# Designing a minibinder against phosphopantetheine adenylyltransferase

The target is phosphopantetheine adenylyltransferase from Mycoplasmatota.

Target sequence: MRKAIYAGSFDPLHNGHKNVIQKALKIVDELIIVVSQNPDKNNLKNIEERFEHVKKIYQNNSKITVICNKDDLIGNIAKKMNVKLLIRSARNDLDYKVELDIAAGNNQVYPGLETILIIPDYEMIGISSTLIRHKKALEK

Starting binder sequence: SEDERVEYWYRVFLEFARFYKKVAKKRGYEVFNRDNTFYLRYPDGRVETMRAVIREARRQGVASPVEFLPHLYKLLMGV

Co-folded model of the target and the binder:
């Protein structure tokens, strides 16, 4: 039985994230979705709300467990849970370079932790939580 | 550009920022976030943005973001 972690801020969860989750479940038997506090956003107070939102969406899927991460490294969480696979995604060349280095860093935190990069479907490449929040701010 | 490279390294650092916040406290440093930017406070009270720390590491010959991670650790732990 293969388990993997898929971690992110999900602020908000969008169809690009859902697309990656769907693809990940074709590769692994169980997926642990980790809703993390964004470390560079001091004024974001909504981690419990984001966690509950994601949990509600996936609560009826027996292959998915949703947990909340306020202050730990994903590599440490993987180590504590004895999970040796991370799912990440990349939408373009710039993301890919960042993700290679993150994967190497996570392997340093927990030797044996491997990262799988899932490429979202073409129509999902332009979606980001930052853009969604910016669009909502402009709608007023 | 150099600003783009520093920003890329900063994005990698962010994934591991929580670790450095804990480690820094042990030896009189502080890694902290203010106004959506991470800073390093040195034991003597000097404060620099983490982007400035990255820029200096690059000047010193650190070649990649993944090499910056142990570089920063060594700085904070005095090794």
């Amino acid at each position: 039985m293969r388990k993997a972690i898929y971690a992110g801020s999900f602020d908000p969860l969008h169809n690009g994230h859902k697309n990656v989750i769907q693809k990940a479940l074709k590769i692994v038997d169980e997926l642990i979705i980790v809703v993390s506090q964004n470390p560079d956003k001091n004024n974001l107070k909504n981690i419990e709300e984001r966690f509950e939102h994601v949990k509600k969406i996936y609560q009826n899927n027996s292959k998915i467990t949703v947990i909340c991460n306020k202050d730990d490294l994903i590599g440490n969480i993987a180590k504590k849970m004895n999970v040796k696979l991370l799912i990440r995604s990349a939408r373009n060349d710039l993301d890919y370079k960042v993700e290679l280095d993150i994967a190497a860093g996570n392997n340093q935190v927990y030797p044996g932790l491997e990262t799988i990069l899932i490429i979202p479907d073409y129509e999902m490449i332009g979606i980001s939580s930052t853009l969604i929040r910016h669009k909502k701010a402009l709608e007023k | 550009s150099e600003d783009e490279r520093v920003e890329y390294w900063y994005r990698v650092f962010l994934e591991f920022a929580r670790f450095y916040k804990k480690v820094a406290k042990k030896r009189g440093y502080e890694v902290f976030n203010r106004d959506n930017t991470f800073y390093l406070r040195y034991p003597d009270g000097r404060v620099e943005t983490m982007r400035a720390v990255i820029r200096e590491a690059r000047r010193q010959g650190v070649a990649s973001p993944v090499e910056f991670l142990p570089h920063l650790y060594k700085l904070l732990m005095g090794v």

All structures and outcomes here are computed predictions, and none has been tested experimentally.

## The first helix and the strands

Is binding gained or reduced with F16S, in the binder's first helix? Reduced, the prediction says. Neither the start nor this mutant can be placed reliably on the target, so contacts cannot explain the cost of trading an aromatic ring for a small hydroxyl. The start remains the template, the best design so far, on which the next mutant is built.

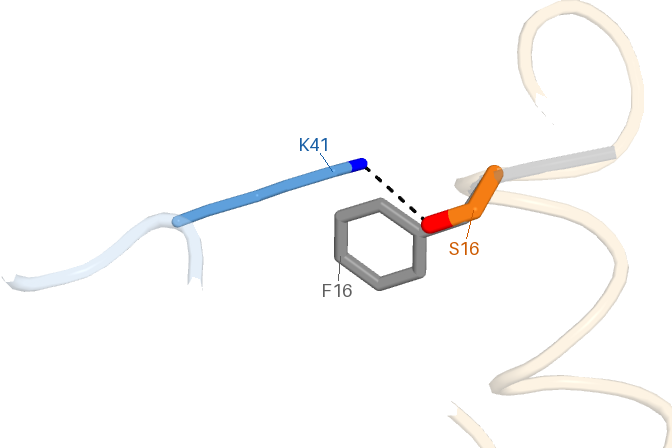
F16S near target K41, with the old binder laid onto the new pose, the old side chain in gray, the new in orange and target residues in blue. Here and below, any dashes link polar atoms that lie close in one sampled model; some don't hold up in repeat predictions, and the text doesn't count them.

Is binding enhanced by F38M, in the second strand? Yes, predicted binding is greatly enhanced. The binder now takes a well-defined position, with its M38 against P39 and D40 in a target loop. Flexible methionine may follow this surface where a rigid ring cannot. The mutant becomes the template.

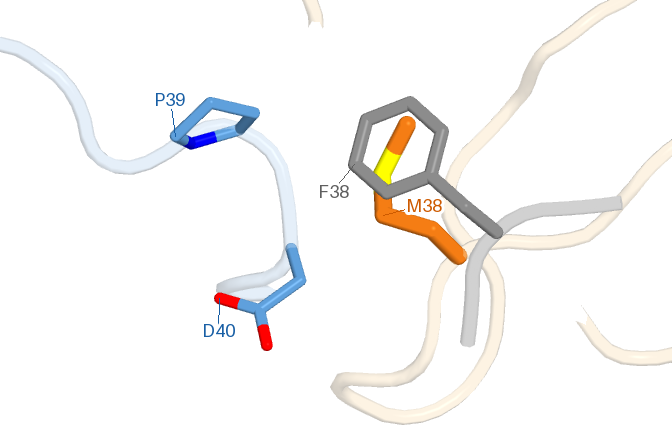
F38M beside target P39 and D40.

Were the first helix to carry L14G, E15D and A17E together, how would the binder fare? Likely far worse than the template, which stays. Beforehand, binder L14 rests on target D40, binder A17 on target P39, and binder E15 forms a salt bridge with target R88. Afterwards, no dependable placement emerges. Glycine can loosen a helix, aspartate shortens the acid's reach, and glutamate adds bulk and charge, but their effects cannot be separated.

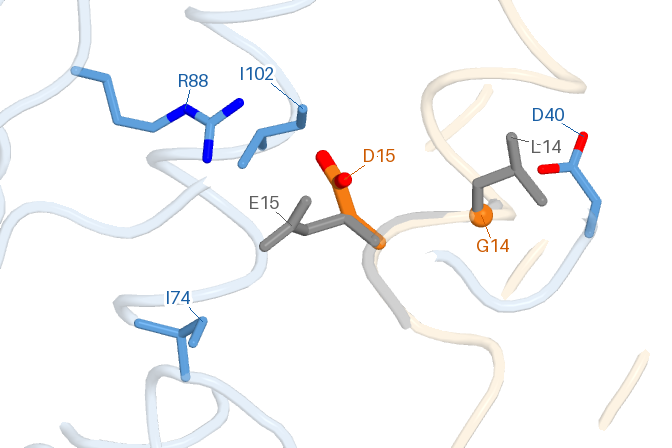
E15D and L14G laid onto the earlier design's pose, with target D40, I74, R88 and I102.

Would E15V alone make binding weaker than the template's, or stronger? Much weaker, by prediction, so E15 stays. The binder's glutamate pairs with target R88 while lying against target I102, and with valine the binding position becomes uncertain. Valine could offer a hydrophobic contact but no salt bridge, which suggests that the acid matters.

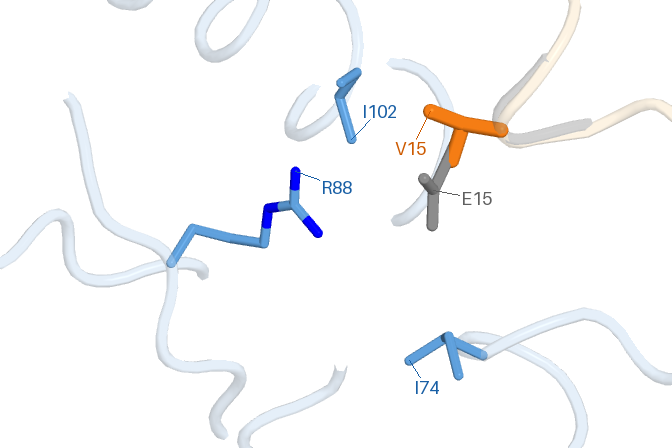
E15V with target I74, R88 and I102.

Which better describes N33I, in the first strand: a stronger binder than the template, or a weaker one? A far weaker one, as modelled, and it is dropped. Binder N33 sits against target D40 and K41 and hydrogen bonds to the latter's backbone. The mutant has no clear placement, perhaps because branched, nonpolar isoleucine crowds this charged loop.

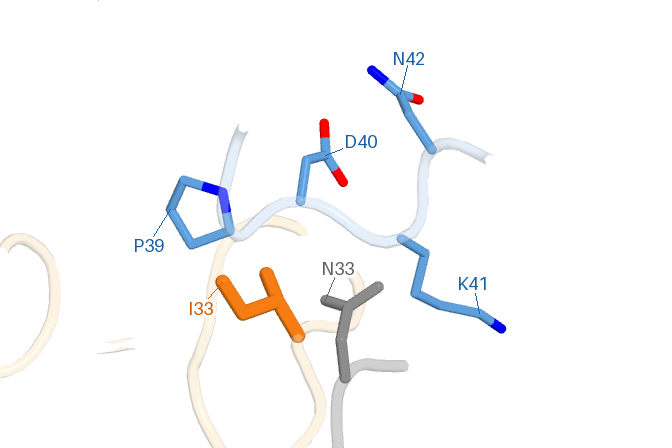
N33I beside target P39, D40, K41 and N42.

## Facing the target's loops

Is binding gained or reduced with R18P, in the first helix? Gained, in the prediction. Binder R18 hydrogen bonds to the backbone of target Q37 and contacts target P39, D71 and D72. Proline gives up Q37 and P39, keeps both aspartates and adds target L73. Although proline often disrupts helices, its compact ring seems to suit this loop. P18 joins the template.

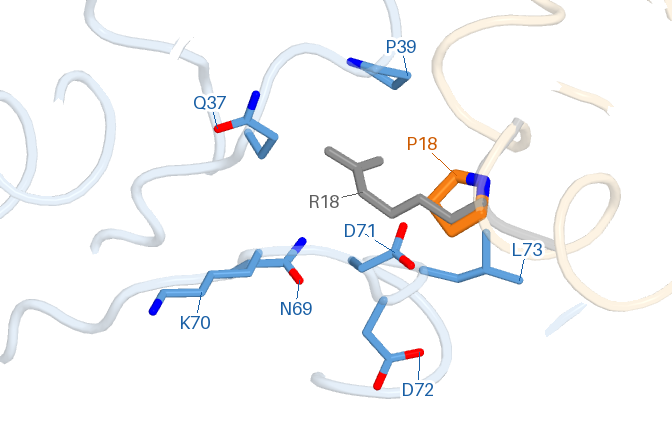
R18P among target Q37, P39, D71, D72 and L73.

Is binding enhanced by M38F, which restores the starting residue? No, computed binding is sharply diminished. The ring keeps target P39 but loses D40. Binder A17 also leaves target P39, while binder L14 and N33 make new contacts there. The ring apparently shifts how the binder sits on the loop, and M38 is retained.

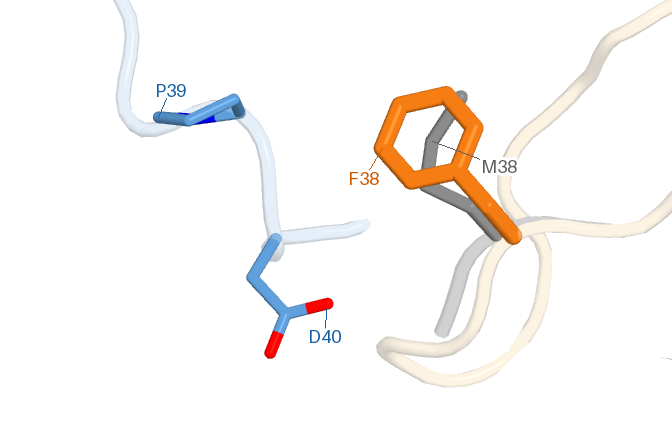
M38F beside target P39 and D40.

Were the binder to carry N36D, in the loop between its strands, how would it fare? Likely on par with the template. Either residue lies against target K41, as suits their similar shapes. Binder T37 gains a backbone hydrogen bond with target D40 without evident benefit, and the template keeps N36.

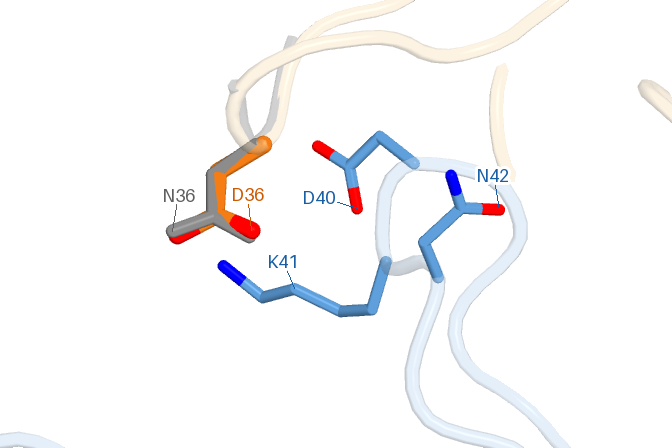
N36D near target D40, K41 and N42.

Would the N33G mutant bind more weakly than the template, or more strongly? More strongly, according to the prediction. Glycine surrenders asparagine's contacts and only grazes the target loop, but the backbones of binder R34, N36 and T37 now hydrogen bond to the backbone of target D40. Removing the side chain plausibly lets the chains draw closer. G33 is carried forward.

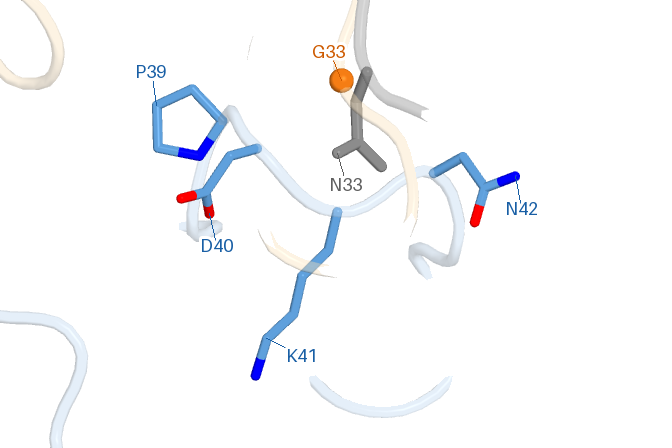
N33G beside target P39, D40, K41 and N42.

Is the M38Y mutant better described as a stronger binder or a weaker one? A much weaker one is predicted, so M38 stays. Tyrosine still contacts target P39 and D40, even adding a hydrogen bond to the P39 backbone. However, binder A17 loses target P39, and binder R34 loses its backbone bond to target D40. Like phenylalanine, this ring seems to disturb the surrounding fit.

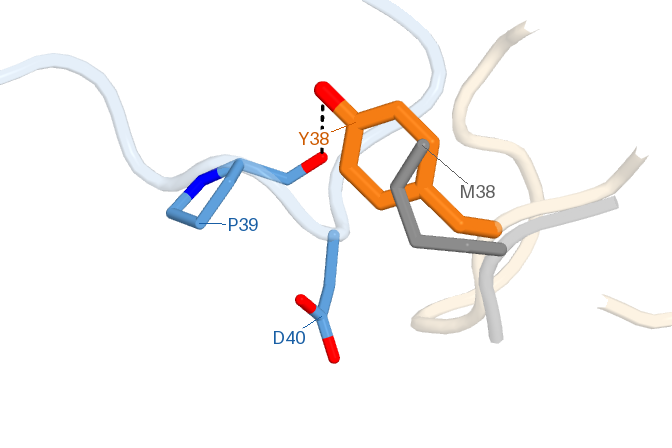
M38Y with target P39 and D40.

## Along the first helix

Is binding gained or reduced with A17S? Neither; predicted binding is essentially unchanged. Binder A17 rests on target P39, whereas the more polar serine scarcely meets it. That contact alone therefore seems to matter little, and its loss with rings at binder position 38 may be a symptom of poor fit. The template keeps alanine.

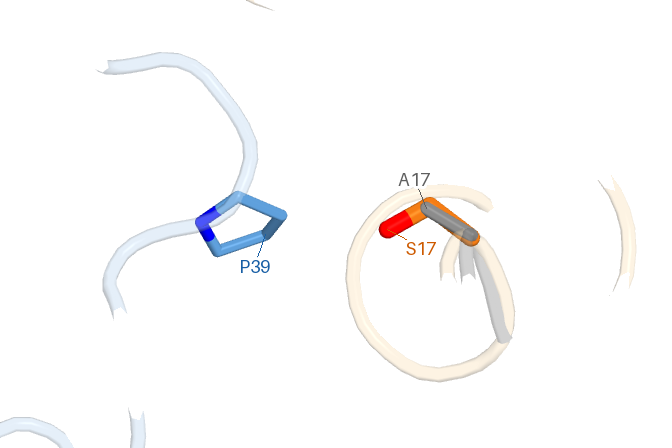
A17S next to target P39.

Is binding enhanced by combining E15N, P18Y and M38W? No, it is expected to fall steeply, and none is kept. Binder N15 holds target I102 but lacks the bridge to R88. Binder Y18 trades target D72 and L73 for Q37 and P39, while binder W38 loses target D40. Elsewhere, binder R11 and K22 gain contacts as Y8, Y10 and L14 lose some. The missing acid and the ring at 38 echo earlier mutants, but no single change can be blamed.

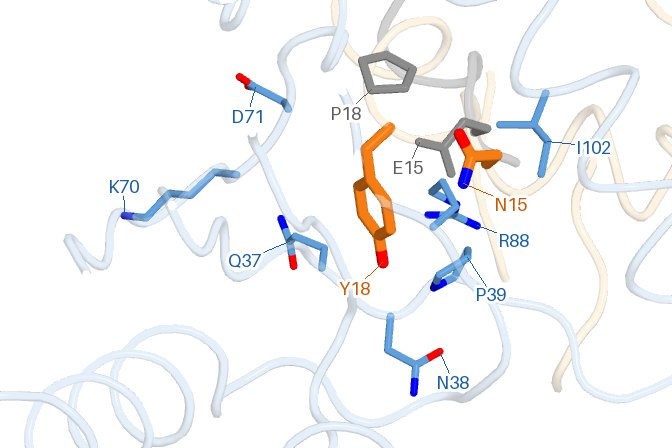
P18Y and E15N with target Q37, P39, D71, R88 and I102.

Were the binder to carry F16H, how would it fare against the target? Likely far worse than the template, so F16 remains. This binder phenylalanine nestles among target L73, I102, G105 and N106, and with histidine the complex is no longer well defined. Histidine and the earlier serine are both smaller and more polar, suggesting that the site favors a large hydrophobic group.

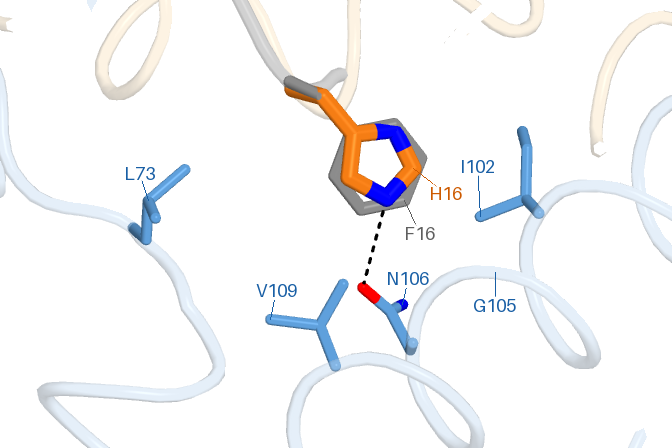
F16H among target L73, I102, G105, N106 and V109.

## The binder's loop and third helix

Would N36D, now alongside G33, make binding weaker or stronger? Probably neither; the predictions are roughly equal. Binder D36 keeps the backbone bond to target D40 and forms a salt bridge with target K41, but also brings its negative charge near that of D40. Attraction and repulsion may cancel, and the template is unchanged.

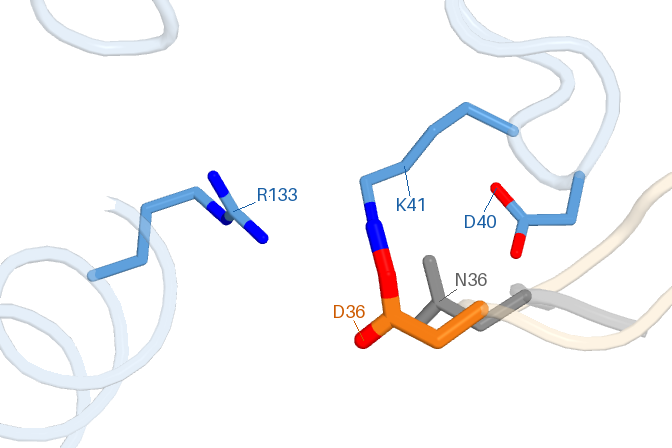
N36D with target D40, K41 and R133.

Which better describes P65L, in the third helix: a stronger binder or a weaker one? A weaker one, as computed, so P65 stays. Both side chains lie against target D101, leaving the result unexplained by contacts. Proline's rigidity may help shape the binder here.

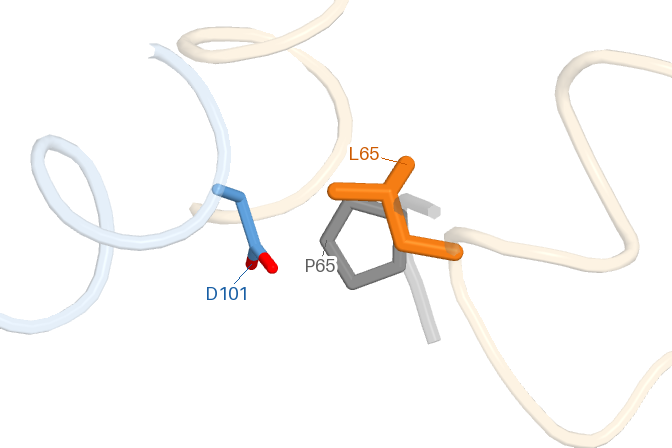
P65L beside target D101.

Is binding gained or reduced with D35N, in the binder's loop? Neither; modelled binding stays about the same. Removing a negative charge near target D40 could ease repulsion, but both residues only skim it, so there may be little to relieve. The change is not adopted.

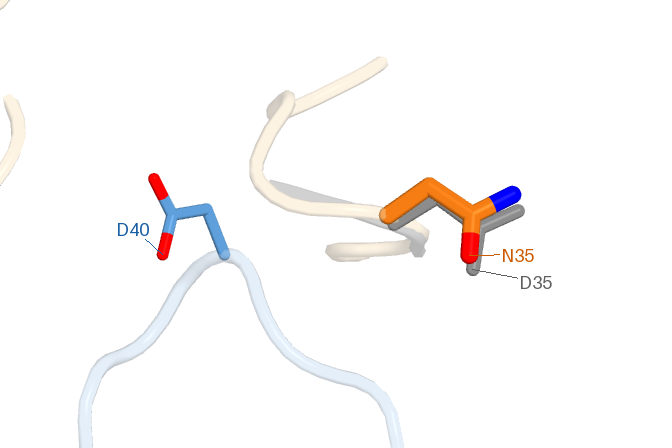
D35N near target D40.

Is binding enhanced by L14A, N36D and V66L together? Yes, an enhancement is predicted, and all three enter the template. Binder L14 contacted target D40, whereas the smaller A14 just brushes target P39. Binder D36 again pairs with target K41 while close to target D40. Binder L66 settles against target D101, which valine hardly reached, and binder P65 leaves it. Binder K21 also gains target P39, and binder K22 bonds to the backbone of target D71. Since N36D alone was neutral, the gain may come from either other change or from the combination.

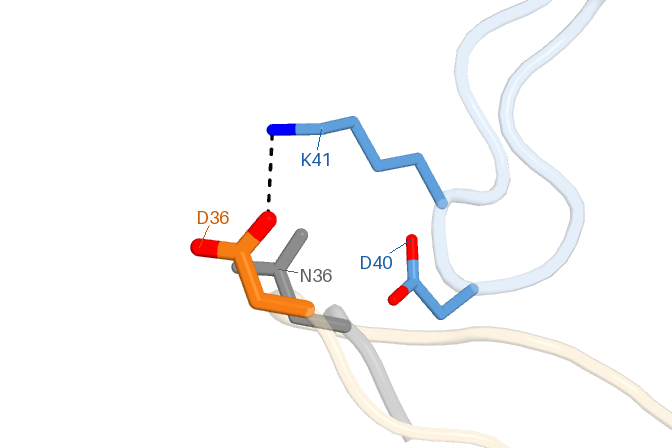
N36D beside target D40 and K41.

## Around target D40 and R88

Were the first strand to carry G33A, how would the binder fare? Likely level with the template, which keeps glycine. The added methyl group meets target D40 and K41. Binder R34 and D36 lose their backbone bonds to target D40, but D36 also escapes its like charge. These effects may balance, so small size at binder position 33 seems more important than any particular bond.

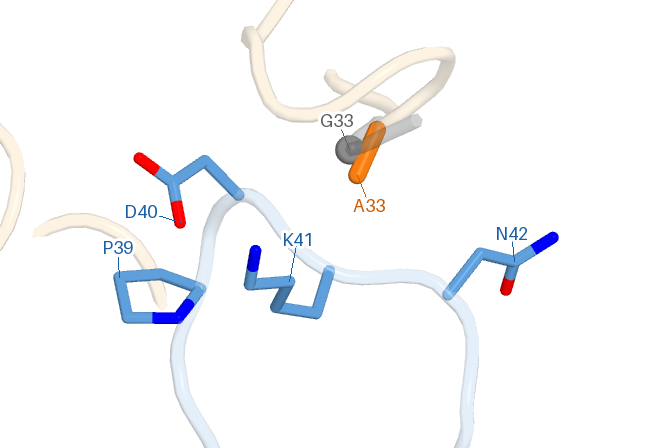
G33A beside target P39, D40, K41 and N42.

Would the E15R mutant bind more weakly than the template, or more strongly? Far more weakly, the prediction indicates, so E15 stays. Arginine still contacts target I102 and finds a salt bridge with target E99, but it puts a positive charge beside target R88. Binder V12 loses target D101, and binder F16 loses target G105 and N106, though binder R11 gains target L94. Repulsion and a displaced helix probably outweigh the new contacts.

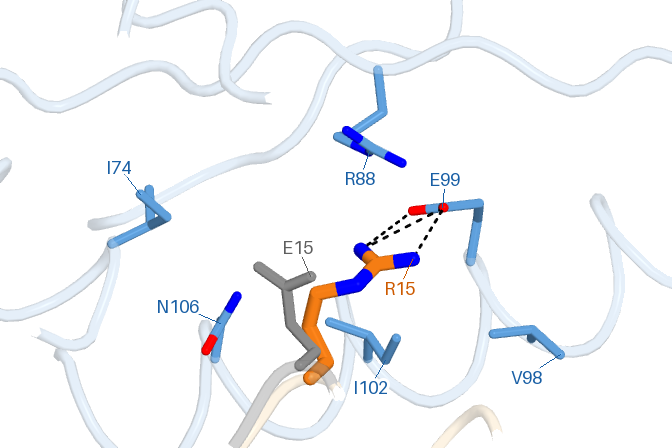
E15R among target R88, V98, E99, I102 and N106.

## The whole interface

The best design overall carries L14A, R18P, N33G, N36D, F38M and V66L. Its interface is modelled with confidence, and it is predicted to bind far better than the start.

Final binder sequence: SEDERVEYWYRVFAEFAPFYKKVAKKRGYEVFGRDDTMYLRYPDGRVETMRAVIREARRQGVASPLEFLPHLYKLLMGV

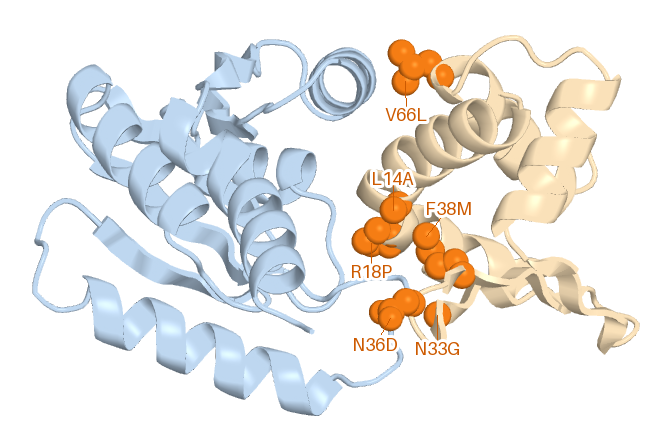
The final complex, with the target pale blue, the binder pale orange and side chains that differ from the start as orange spheres.

On the binder's first helix, the predictions favor glutamate at 15 to pair with target R88, a large hydrophobic residue such as phenylalanine at 16 against target L73 and I102, and compact proline at 18 against target D71 to L73. Binder Y8, R11 and V12 extend the interface around target V98, though no mutant tests them.

Opposite target P39 to K41, they favor flexible methionine at binder position 38 and glycine or alanine at 33. Alanine at 14 and leucine at 66 are supported only in combination with aspartate at 36. Position 17 tolerates alanine or serine, and 35 and 36 accept asparagine or aspartate.

The binder changes they disfavor are removing or reversing the charge at 15, smaller polar residues at 16, a branched side chain like isoleucine at 33, aromatic rings at 38, and leucine in place of proline at 65.